# An antibody against a single-strand DNA-binding protein

A glutamate sits just after a proline on a helix of the target, with an aspartate close by on either side. This acidic cluster and a neighbouring strand form much of the site on a single-strand DNA-binding protein from Streptosporangiaceae. All structures and binding effects described here are computed, and none is an experimental finding.

Target sequence: MDRNEVVLVGRLSAVPEQRSMPSGDTLTTWKVIVKRRPGPGRSRRPCDIVPCVTFDPEVADALAAIEARTMIEMTGSLRSRIFGPNGAKVWRYEVEAKTVAPVEPSLSEPSPEPTEPAEPSAPRSVSDLAGVA

Starting antibody Fv: VH: EVQLQQSGAELVKPGASVKLSCKASGYRFTLSAMYWVKQRPGQGPEWIGEIFVFNGKIKFNEKFKSKATLTVDKSSSTAYIQLSSLTSEDSAVYYCSSKTLPTARSKSREYWGQGTTLTVSS VL: DVVMTQTPKFLLVSAGDRVTITCKASQSVNNHVAWYQQKPGQSPKLLIYYASRRYTGVPDRFTGSGYGTDFTFTISAVQAEDLAVYFCQQSKSIPYTFGGGTKLEIK

Computed backbone of the complex, before any changes:
């Protein structure tokens, strides 16, 4: 049996964006900020910015009730997309969400996070992402 | 068993205020939005507004912004609507309704209270 | 506010008849339309959401369709227990307005 399950617990980065598709569906996109724990292979960045999508209006409406920077738990599936011309293909990965709910915060932050993080860079290659598998 | 139990019927005079309650049980109250609906006899319902229990965020019908105040008490799993400066136009049945988030443990659900009749008479 | 114009206001039908109720929105609400049933003396009950999705436990005879401004709700073969008032509601634009209702009676 094929299985593709992702669970993310992290902060909602910004208000989700919505876009109408030619099919008539509404695509909702957002990002989840997940802090990295210390360990081998630690990168220069302290967190992962995980791109997320949904076509499910129930998930989109749930997100609309949730403010930016709220800790959320979401479940979904990892989706791959390939872009670019032959010879310069770029792989992108995103999580297609099935569920989303806020998590009771245990973190107490008396002020907003310092300075917004730089926009995340694209993965350098598919091998960097696929090397986990 | 999920239940939204609303407070009993109210008979009040014009100019007074009233606070109606909606007590939730049998589901995760904090992972839901509680919304309120006004329905006069023989008419369709009218959406008043909603409060997302987790963070207290409110969406309002502007028509009711100065008339109604929405609050929740997480410790008692109870939502409230306070109606002020009552007139005969406020006489109606008031319903609470809860819409739950789709979580890993449960699908989104929608529950309704039984309604509270408010009568404003001179 | 988005106005939901619901027609007809009243239907008298026989058991087994096909019933069609329409709602027209004054501006596009995409697929953010729900259909409710309200039996005498009861609170509303959700039947259809997002224009065409059947809520849990709702019989197959209830269906919905539409996108944008024109929405249709159908009962394929009416049963005596379907006596109620039916309402559409849009949830795209605040305030989330309801239609005026359709009273369904069975001969």
């Amino acid at each position: 049996m094929d299985r593709n399950e992702v669970v993310l617990v992290g902060r909602l980065s910004a208000v989700p964006e919505q876009r109408s598709m030619p099919s008539g569906d509404t695509l909702t996109t957002w990002k989840v900020i997940v802090k990295r724990r210390p360990g081998p292979g630690r990168s220069r960045r302290p967190c992962d910015i995980v791109p997320c999508v949904t076509f499910d209006p129930e998930v989109a409406d749930a997100l609309a009730a949730i403010e930016a920077r709220t800790m959320i738990e979401m479940t979904g599936s990892l989706r791959s997309r390939i872009f670019g011309p032959n010879g310069a293909k770029v792989w992108r990965y995103e999580v297609e969400a099935k569920t989303v709910a806020p998590v009771e915060p245990s973190l107490s932050e008396p002020s907003p996070e310092p300075t917004e993080p730089a926009e995340p860079s694209a993965p350098r290659s598919v091998s960097d992402l696929a090397g986990v598998a | 068993e999920v239940q939204l139990q609303q407070s009993g019927a109210e008979l009040v005079k014009p100019g007074a205020s009233v606070k109606l309650s909606c007590k939730a049980s049998g589901y995760r109250f904090t992972l839901s939005a509680m919304y309120w609906v006004k329905q006069r006899p023989g008419q369709g319902p009218e959406w008043i507004g909603e409060i997302f229990v987790f963070n207290g965020k409110i969406k309002f019908n502007e028509k009711f912004k100065s008339k109604a105040t929405l609050t929740v008490d997480k410790s008692s799993s109870t939502a409230y609507i306070q109606l002020s400066s009552l007139t005969s136009e406020d006489s109606a049945v008031y319903y609470c309704s809860s819409k739950t988030l789709p979580t890993a443990r449960s699908k989104s659900r929608e529950y309704w209270g039984q309604g509270t009749t408010l009568t404003v008479s001179s | 506010d988005v106005v939901m114009t619901q027609t007809p206001k009243f239907l008298l039908v026989s058991a087994g008849d096909r019933v069609t109720i329409t709602c027209k929105a004054s501006q596009s609400v995409n697929n953010h339309v729900a259909w409710y049933q309200q039996k005498p003396g009861q609170s509303p009950k959700l039947l259809i959401y997002y224009a065409s999705r059947r809520y849990t436990g709702v019989p197959d005879r209830f269906t919905g369709s539409g996108y944008g401004t024109d929405f249709t709700f159908t009962i394929s073969a009416v049963q005596a227990e379907d006596l109620a008032v039916y309402f559409c509601q849009q949830s795209k634009s605040i305030p989330y307005t309801f239609g005026g209702g359709t009273k369904l009676e069975i001969k």

Antibody residues carry H: for the heavy chain or L: for the light chain, and target residues have no prefix. Numbering is sequential along each chain. Each round modifies the best design so far, called the parent, and is compared with it.

## The rim and the acidic helix

What does H:R28T do in CDR-H1? The predicted effect is positive, and the variant becomes the parent. The arginine only grazes E104, and the threonine has no lasting contact, while H:T103 in CDR-H3 now rests against A101. A long, flexible side chain is probably unnecessary here, although the contacts do not clearly explain the gain.

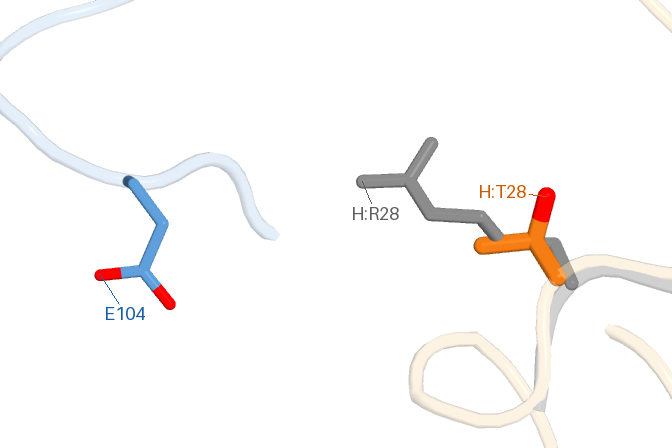
H:R28T is shown near E104, with the old side chain gray, the new one orange and target residues blue, as in all the close-ups. Here and below, any dashes link polar atoms that lie close in one sampled model; the description keeps to bonds found in a majority of the models.

How does H:K57Y + L:Y50K fare? It is far less likely to bind, by the model, and the parent stays. In the parent, H:K57 of CDR-H2 hydrogen-bonds to the A64 backbone, while L:Y50 of CDR-L2 lies against P57, E58 and D61 and hydrogen-bonds to D61. The variant cannot be placed reliably on the target. Lysine may look suited to an acidic helix, but it lacks tyrosine's flat packing surface. Either replacement could be responsible.

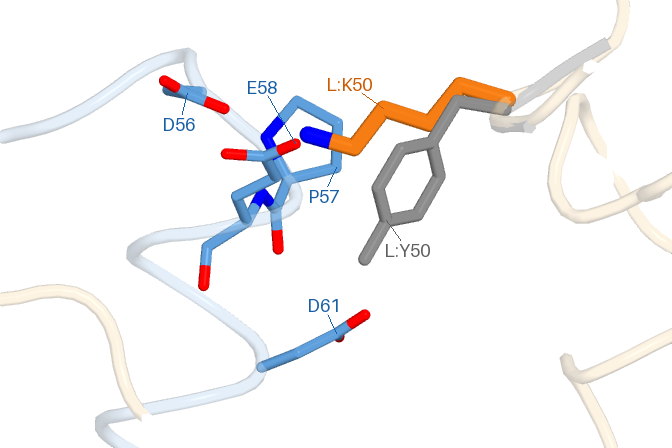
L:Y50K is shown beside D56, P57, E58 and D61, with the variant laid onto the parent's pose.

What happens with H:P102K in CDR-H3? The score is essentially unchanged, so the proline stays. It packs against E58 and makes a backbone-to-backbone hydrogen bond with V100. The lysine instead forms salt bridges with D56 and E58, packs against E58 and T99, and hydrogen-bonds to the K98 backbone. H:F54 also reaches T70, but L:Y49 loses its hydrogen bond and packing with E58. The gains and losses may simply cancel.

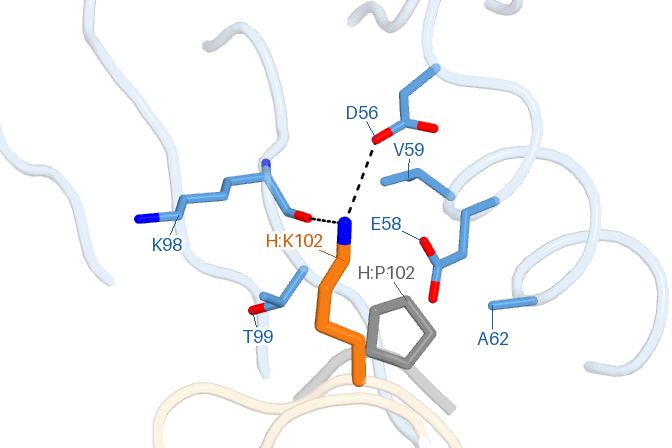
H:P102K is shown among D56, E58, V59, A62, K98 and T99.

## The strand's end and the light-chain loops

What follows from H:F54H in CDR-H2? The modelled interface deteriorates, and the replacement is dropped. Phenylalanine covers the target's P102, V103 and E104, whereas histidine touches only P102. Farther away, E58 gains a hydrogen bond from H:S108 but loses its contacts with H:P102 and L:Y49. The smaller, more polar ring seems a poorer cover for this patch.

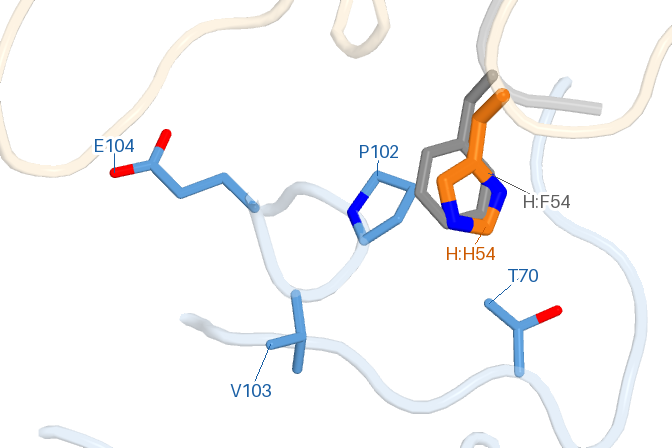
H:F54H is shown beside the target's T70, P102, V103 and E104.

And H:P102K + L:N31T? This pair is superior by the score, and both replacements enter the parent. The lysine again bridges D56 and E58 and reaches T99 and the K98 backbone. H:F54 gains T70 and H:S108 hydrogen-bonds to E58, while L:Y49 releases E58 and H:L31 releases A101. Since the lysine alone was neutral, L:T31 appears to help in its company. How is unclear, because this CDR-L1 position only brushes P57 as either asparagine or threonine.

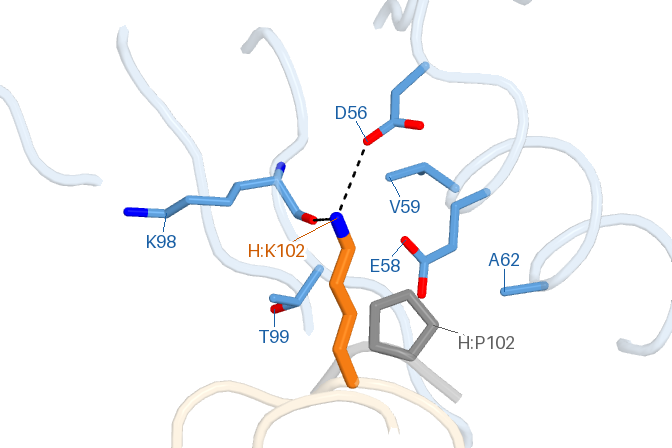
H:P102K, here part of a pair, is shown with D56, E58, V59, A62, K98 and T99.

Does L:N30L, next door in CDR-L1, make a difference? The predicted effect is negligible, and the parent is kept. Asparagine and leucine both just skim T26, so the added hydrophobic surface probably has little to bury itself against.

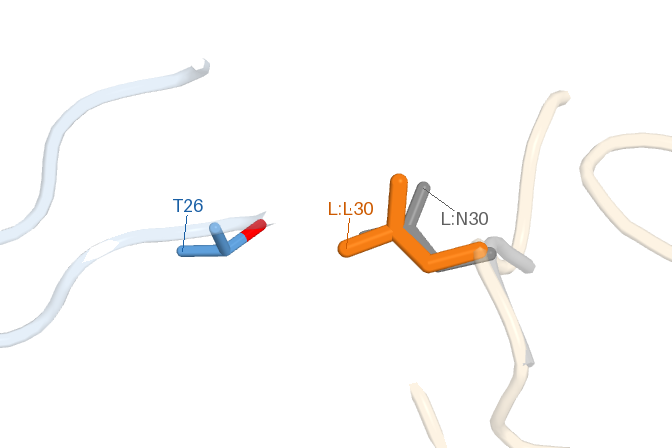
L:N30L is shown near T26.

Where does L:H32N + L:Y50H lead? The variant is predicted to bind much worse and is discarded. L:H32 hydrogen-bonds to D61, but the asparagine makes no steady contact. Histidine at L:50 keeps its own bond to D61 and touches P57, yet no longer packs against E58 or D61. E58 regains L:Y49 but loses its bonds to H:S108 and L:R53. Both new side chains are smaller, which plausibly loosens the hold on the helix, though their effects cannot be separated.

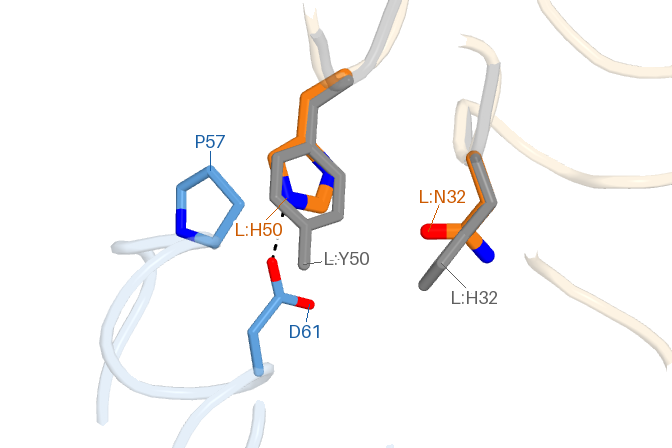
L:Y50H and L:H32N are shown with P57 and D61, with the parent laid onto the new pose.

## CDR-H2 and the surrounding loops

How does the model respond to H:F52I? The result is inferior by the score, so phenylalanine remains. Its ring spans A65 and the target's P102, while isoleucine reaches only A65. The pose moves: H:L101 picks up P102, but H:F54 leaves V103 and E104, and H:K102 loses the K98 backbone. Hydrophobicity alone seems insufficient where a broad ring links helix and strand.

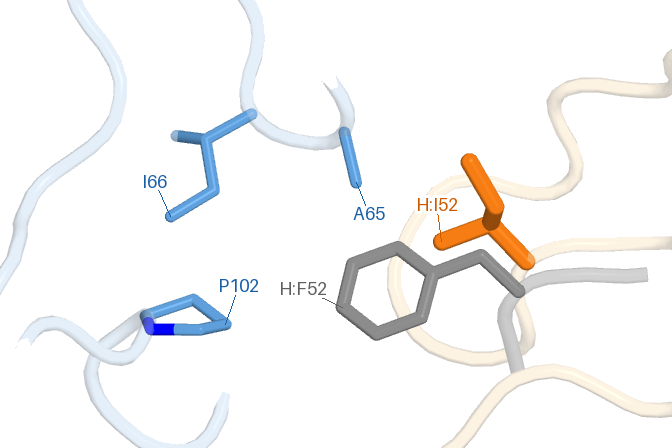
H:F52I is shown beside the target's A65, I66 and P102.

What comes of H:R105P + L:T31N? The predicted effect is strongly negative, and neither is kept. The parent has a salt bridge from H:R105 to E73 and only a glancing contact from L:T31 to P57. The variant has no dependable pose. Proline removes the charge and restricts the CDR-H3 backbone, making it the likelier cause, but the return to asparagine may also contribute.

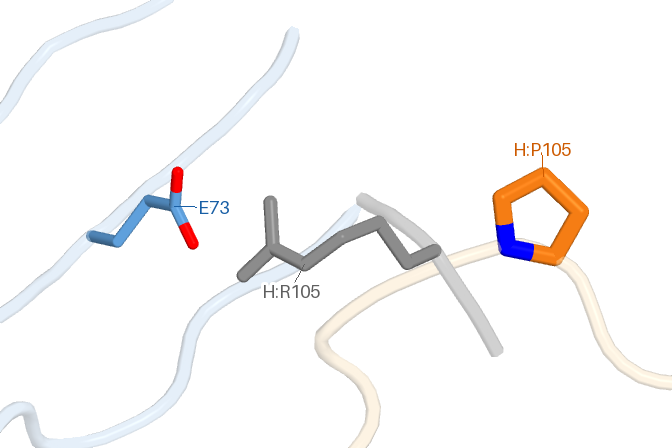
H:R105P is shown near E73, with the variant laid onto the parent's pose.

What does H:F54G bring? The modelled interface deteriorates sharply, leaving the parent in place. The ring's packing against T70, P102, V103 and E104 disappears. Although H:L101 gains the target's P102, H:K102 loses D56 and the K98 backbone, and H:S108 loses E58. Together with the histidine result, this suggests that a large nonpolar ring here helps seat the whole antibody.

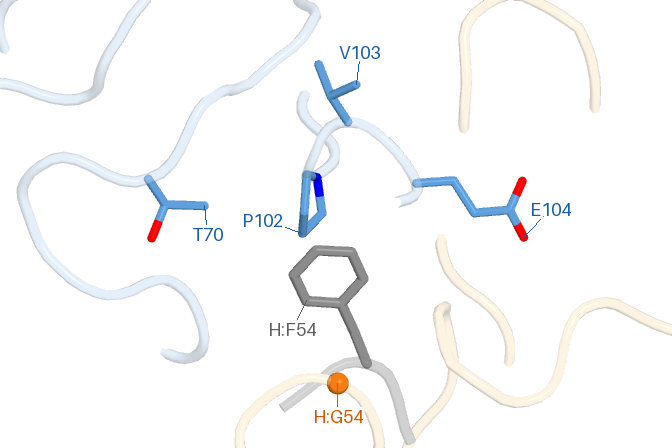
H:F54G is shown with the target's T70, P102, V103 and E104.

What about L:N30R? It is about as likely to bind as the parent, by the model, and is not adopted. Arginine turns a faint contact with T26 into a hydrogen bond, and the pose shifts. A bond at the rim presumably competes with water and adds little.

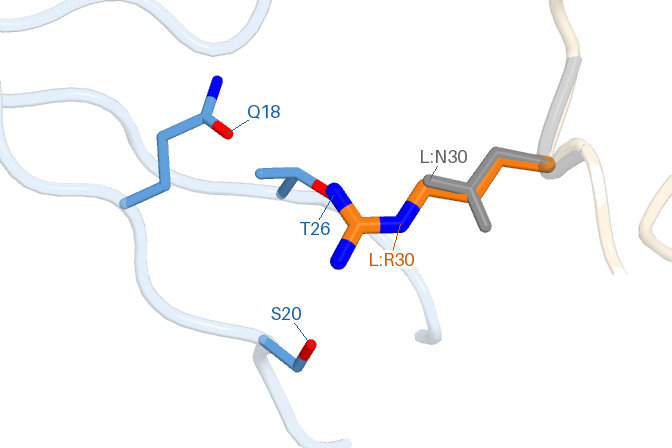
L:N30R is shown near Q18, S20 and T26, with the parent laid onto the new pose.

Does H:L31V in CDR-H1 alter anything? The score holds about level, and leucine stays. Both side chains pack against the target's P102, so the shorter one apparently supplies enough nonpolar surface.

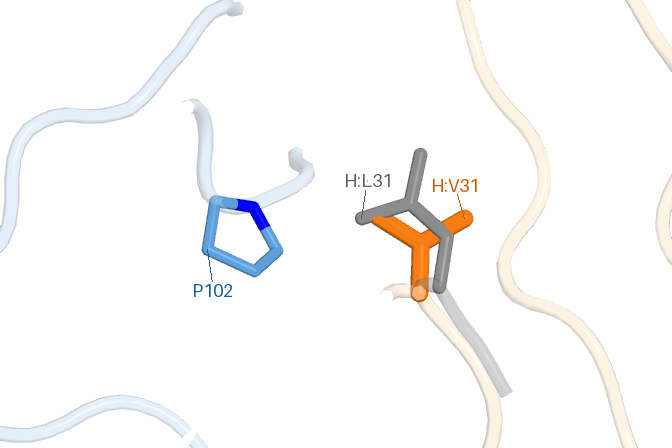
H:L31V is shown against the target's P102.

How does H:G56D in CDR-H2 turn out? Predicted binding is much the same, and the parent continues. Neither residue contacts the target steadily, which may be why a negative charge is tolerated. A new hydrogen bond from H:T30 to E104 brings no clear benefit.

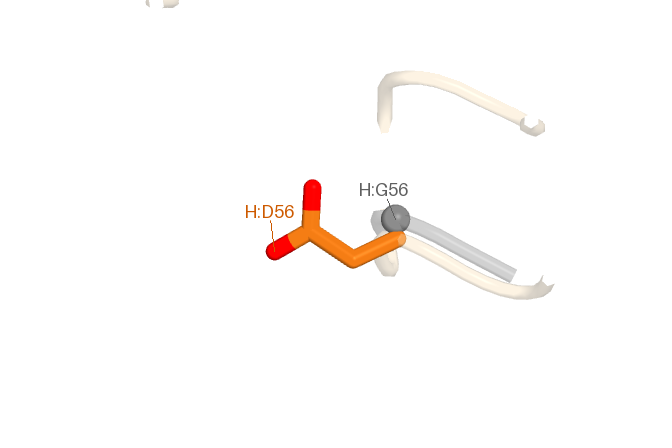
H:G56D is shown with no target residue close enough to draw.

## CDR-H3 and its partners

What is the effect of H:K102N + L:Y50H? The variant is predicted to bind worse and is set aside. Asparagine gives up the lysine's salt bridges and backbone bond, merely grazing E58, T99 and V100. Histidine retains only the packing against P57. The pose shifts, H:S108 and L:R53 release E58, and L:H32 releases D61. Both replacements strip partners from the acidic cluster, so either could account for the decline.

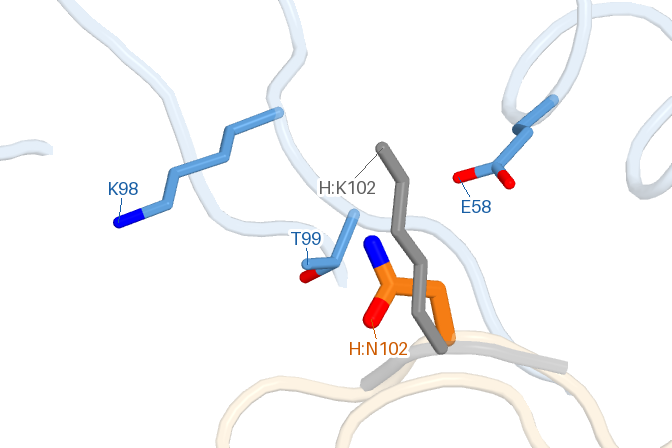
H:K102N is shown near E58, K98 and T99, with the parent laid onto the new pose.

What does H:T103A + H:A104S produce? It is far inferior by the score and is not carried forward. The original residues only skim the target, H:T103 at T99 and A101, and H:A104 at E73, T75 and T99. In a shifted pose, the new alanine packs against E58 and V59 and bonds backbone to backbone with V100, while the serine rests on T99. Despite these and other new contacts, H:L101 loses A62 and A101, and H:F52 loses the target's P102. The original pair may matter mainly by shaping the loop so that its neighbours can pack.

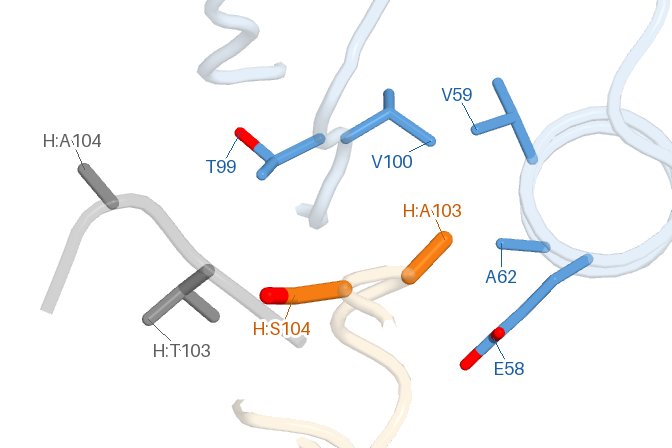
H:T103A and H:A104S are shown with E58, V59, A62, T99 and V100, with the parent laid onto the new pose.

How does H:N55D + H:K102R compare with the parent? The predicted effect is heavily negative, and both are dropped. H:N55 hydrogen-bonds to the A65 backbone, whereas aspartate, which lacks the amide hydrogens, makes no lasting contact. The pose moves, and the arginine lies near the like-charged R11 instead of bridging D56 and E58. The bonds from H:R105 to E73 and H:S108 to E58 also vanish. Keeping a positive charge does not preserve the arrangement here, but arginine is not tested alone.

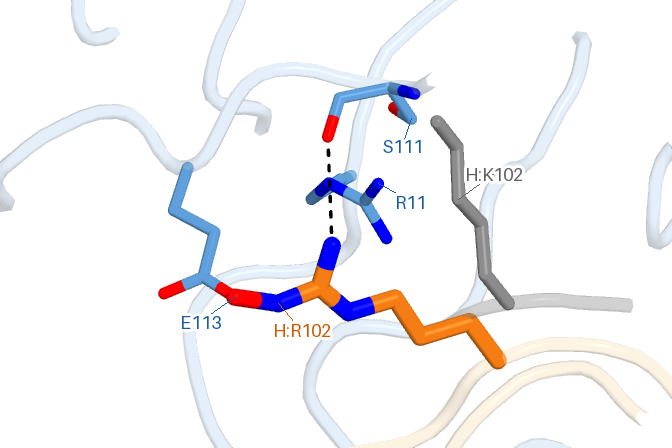
H:K102R is shown near R11, S111 and E113, with the parent laid onto the new pose.

## The whole interface

The best design carries H:R28T + H:P102K + L:N31T. It is predicted to bind far better than the starting antibody, and its interface is modelled with confidence.

Final sequence: VH: EVQLQQSGAELVKPGASVKLSCKASGYTFTLSAMYWVKQRPGQGPEWIGEIFVFNGKIKFNEKFKSKATLTVDKSSSTAYIQLSSLTSEDSAVYYCSSKTLKTARSKSREYWGQGTTLTVSS VL: DVVMTQTPKFLLVSAGDRVTITCKASQSVNTHVAWYQQKPGQSPKLLIYYASRRYTGVPDRFTGSGYGTDFTFTISAVQAEDLAVYFCQQSKSIPYTFGGGTKLEIK

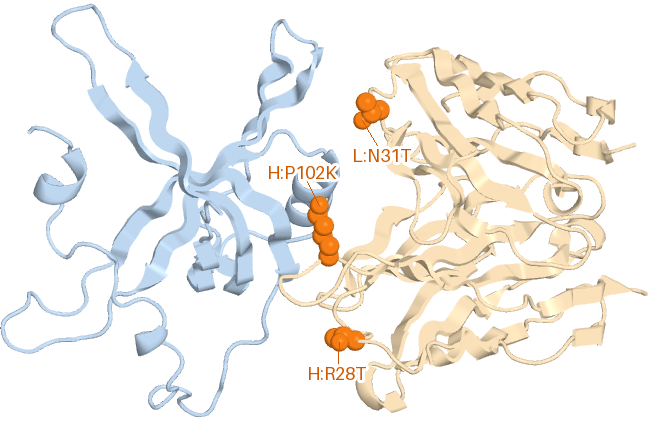
The final complex is shown with the target pale blue, the antibody pale orange and the side chains that differ from the start as orange spheres.

The predictions favor large aromatic rings at H:52 and H:54, covering A65, T70 and the target's P102 to E104. These positions have the clearest evidence, since single replacements at each lower the score. Nearby, H:L101 packs against A62 and A101, and H:31 accepts leucine or valine.

Around D56, E58 and D61, the favored design combines positive charge with hydrogen bonding and packing. H:K102, accompanied by L:T31, joins L:R53 in salt bridges, H:S108 and L:H32 add hydrogen bonds, and L:Y50 lies against the helix. H:R105 pairs with E73, while H:N55 and H:K57 bond to the backbone of A65 and A64. Where these residues are replaced, it is always in pairs, so their individual worth is less certain.

At the margins, the model prefers threonine to arginine at H:28 and is indifferent to the replacements tried at L:30 and H:56. It disfavors shrinking the aromatic rings, removing partners from the acidic cluster, and reshaping CDR-H3 to gain new contacts at the expense of established packing.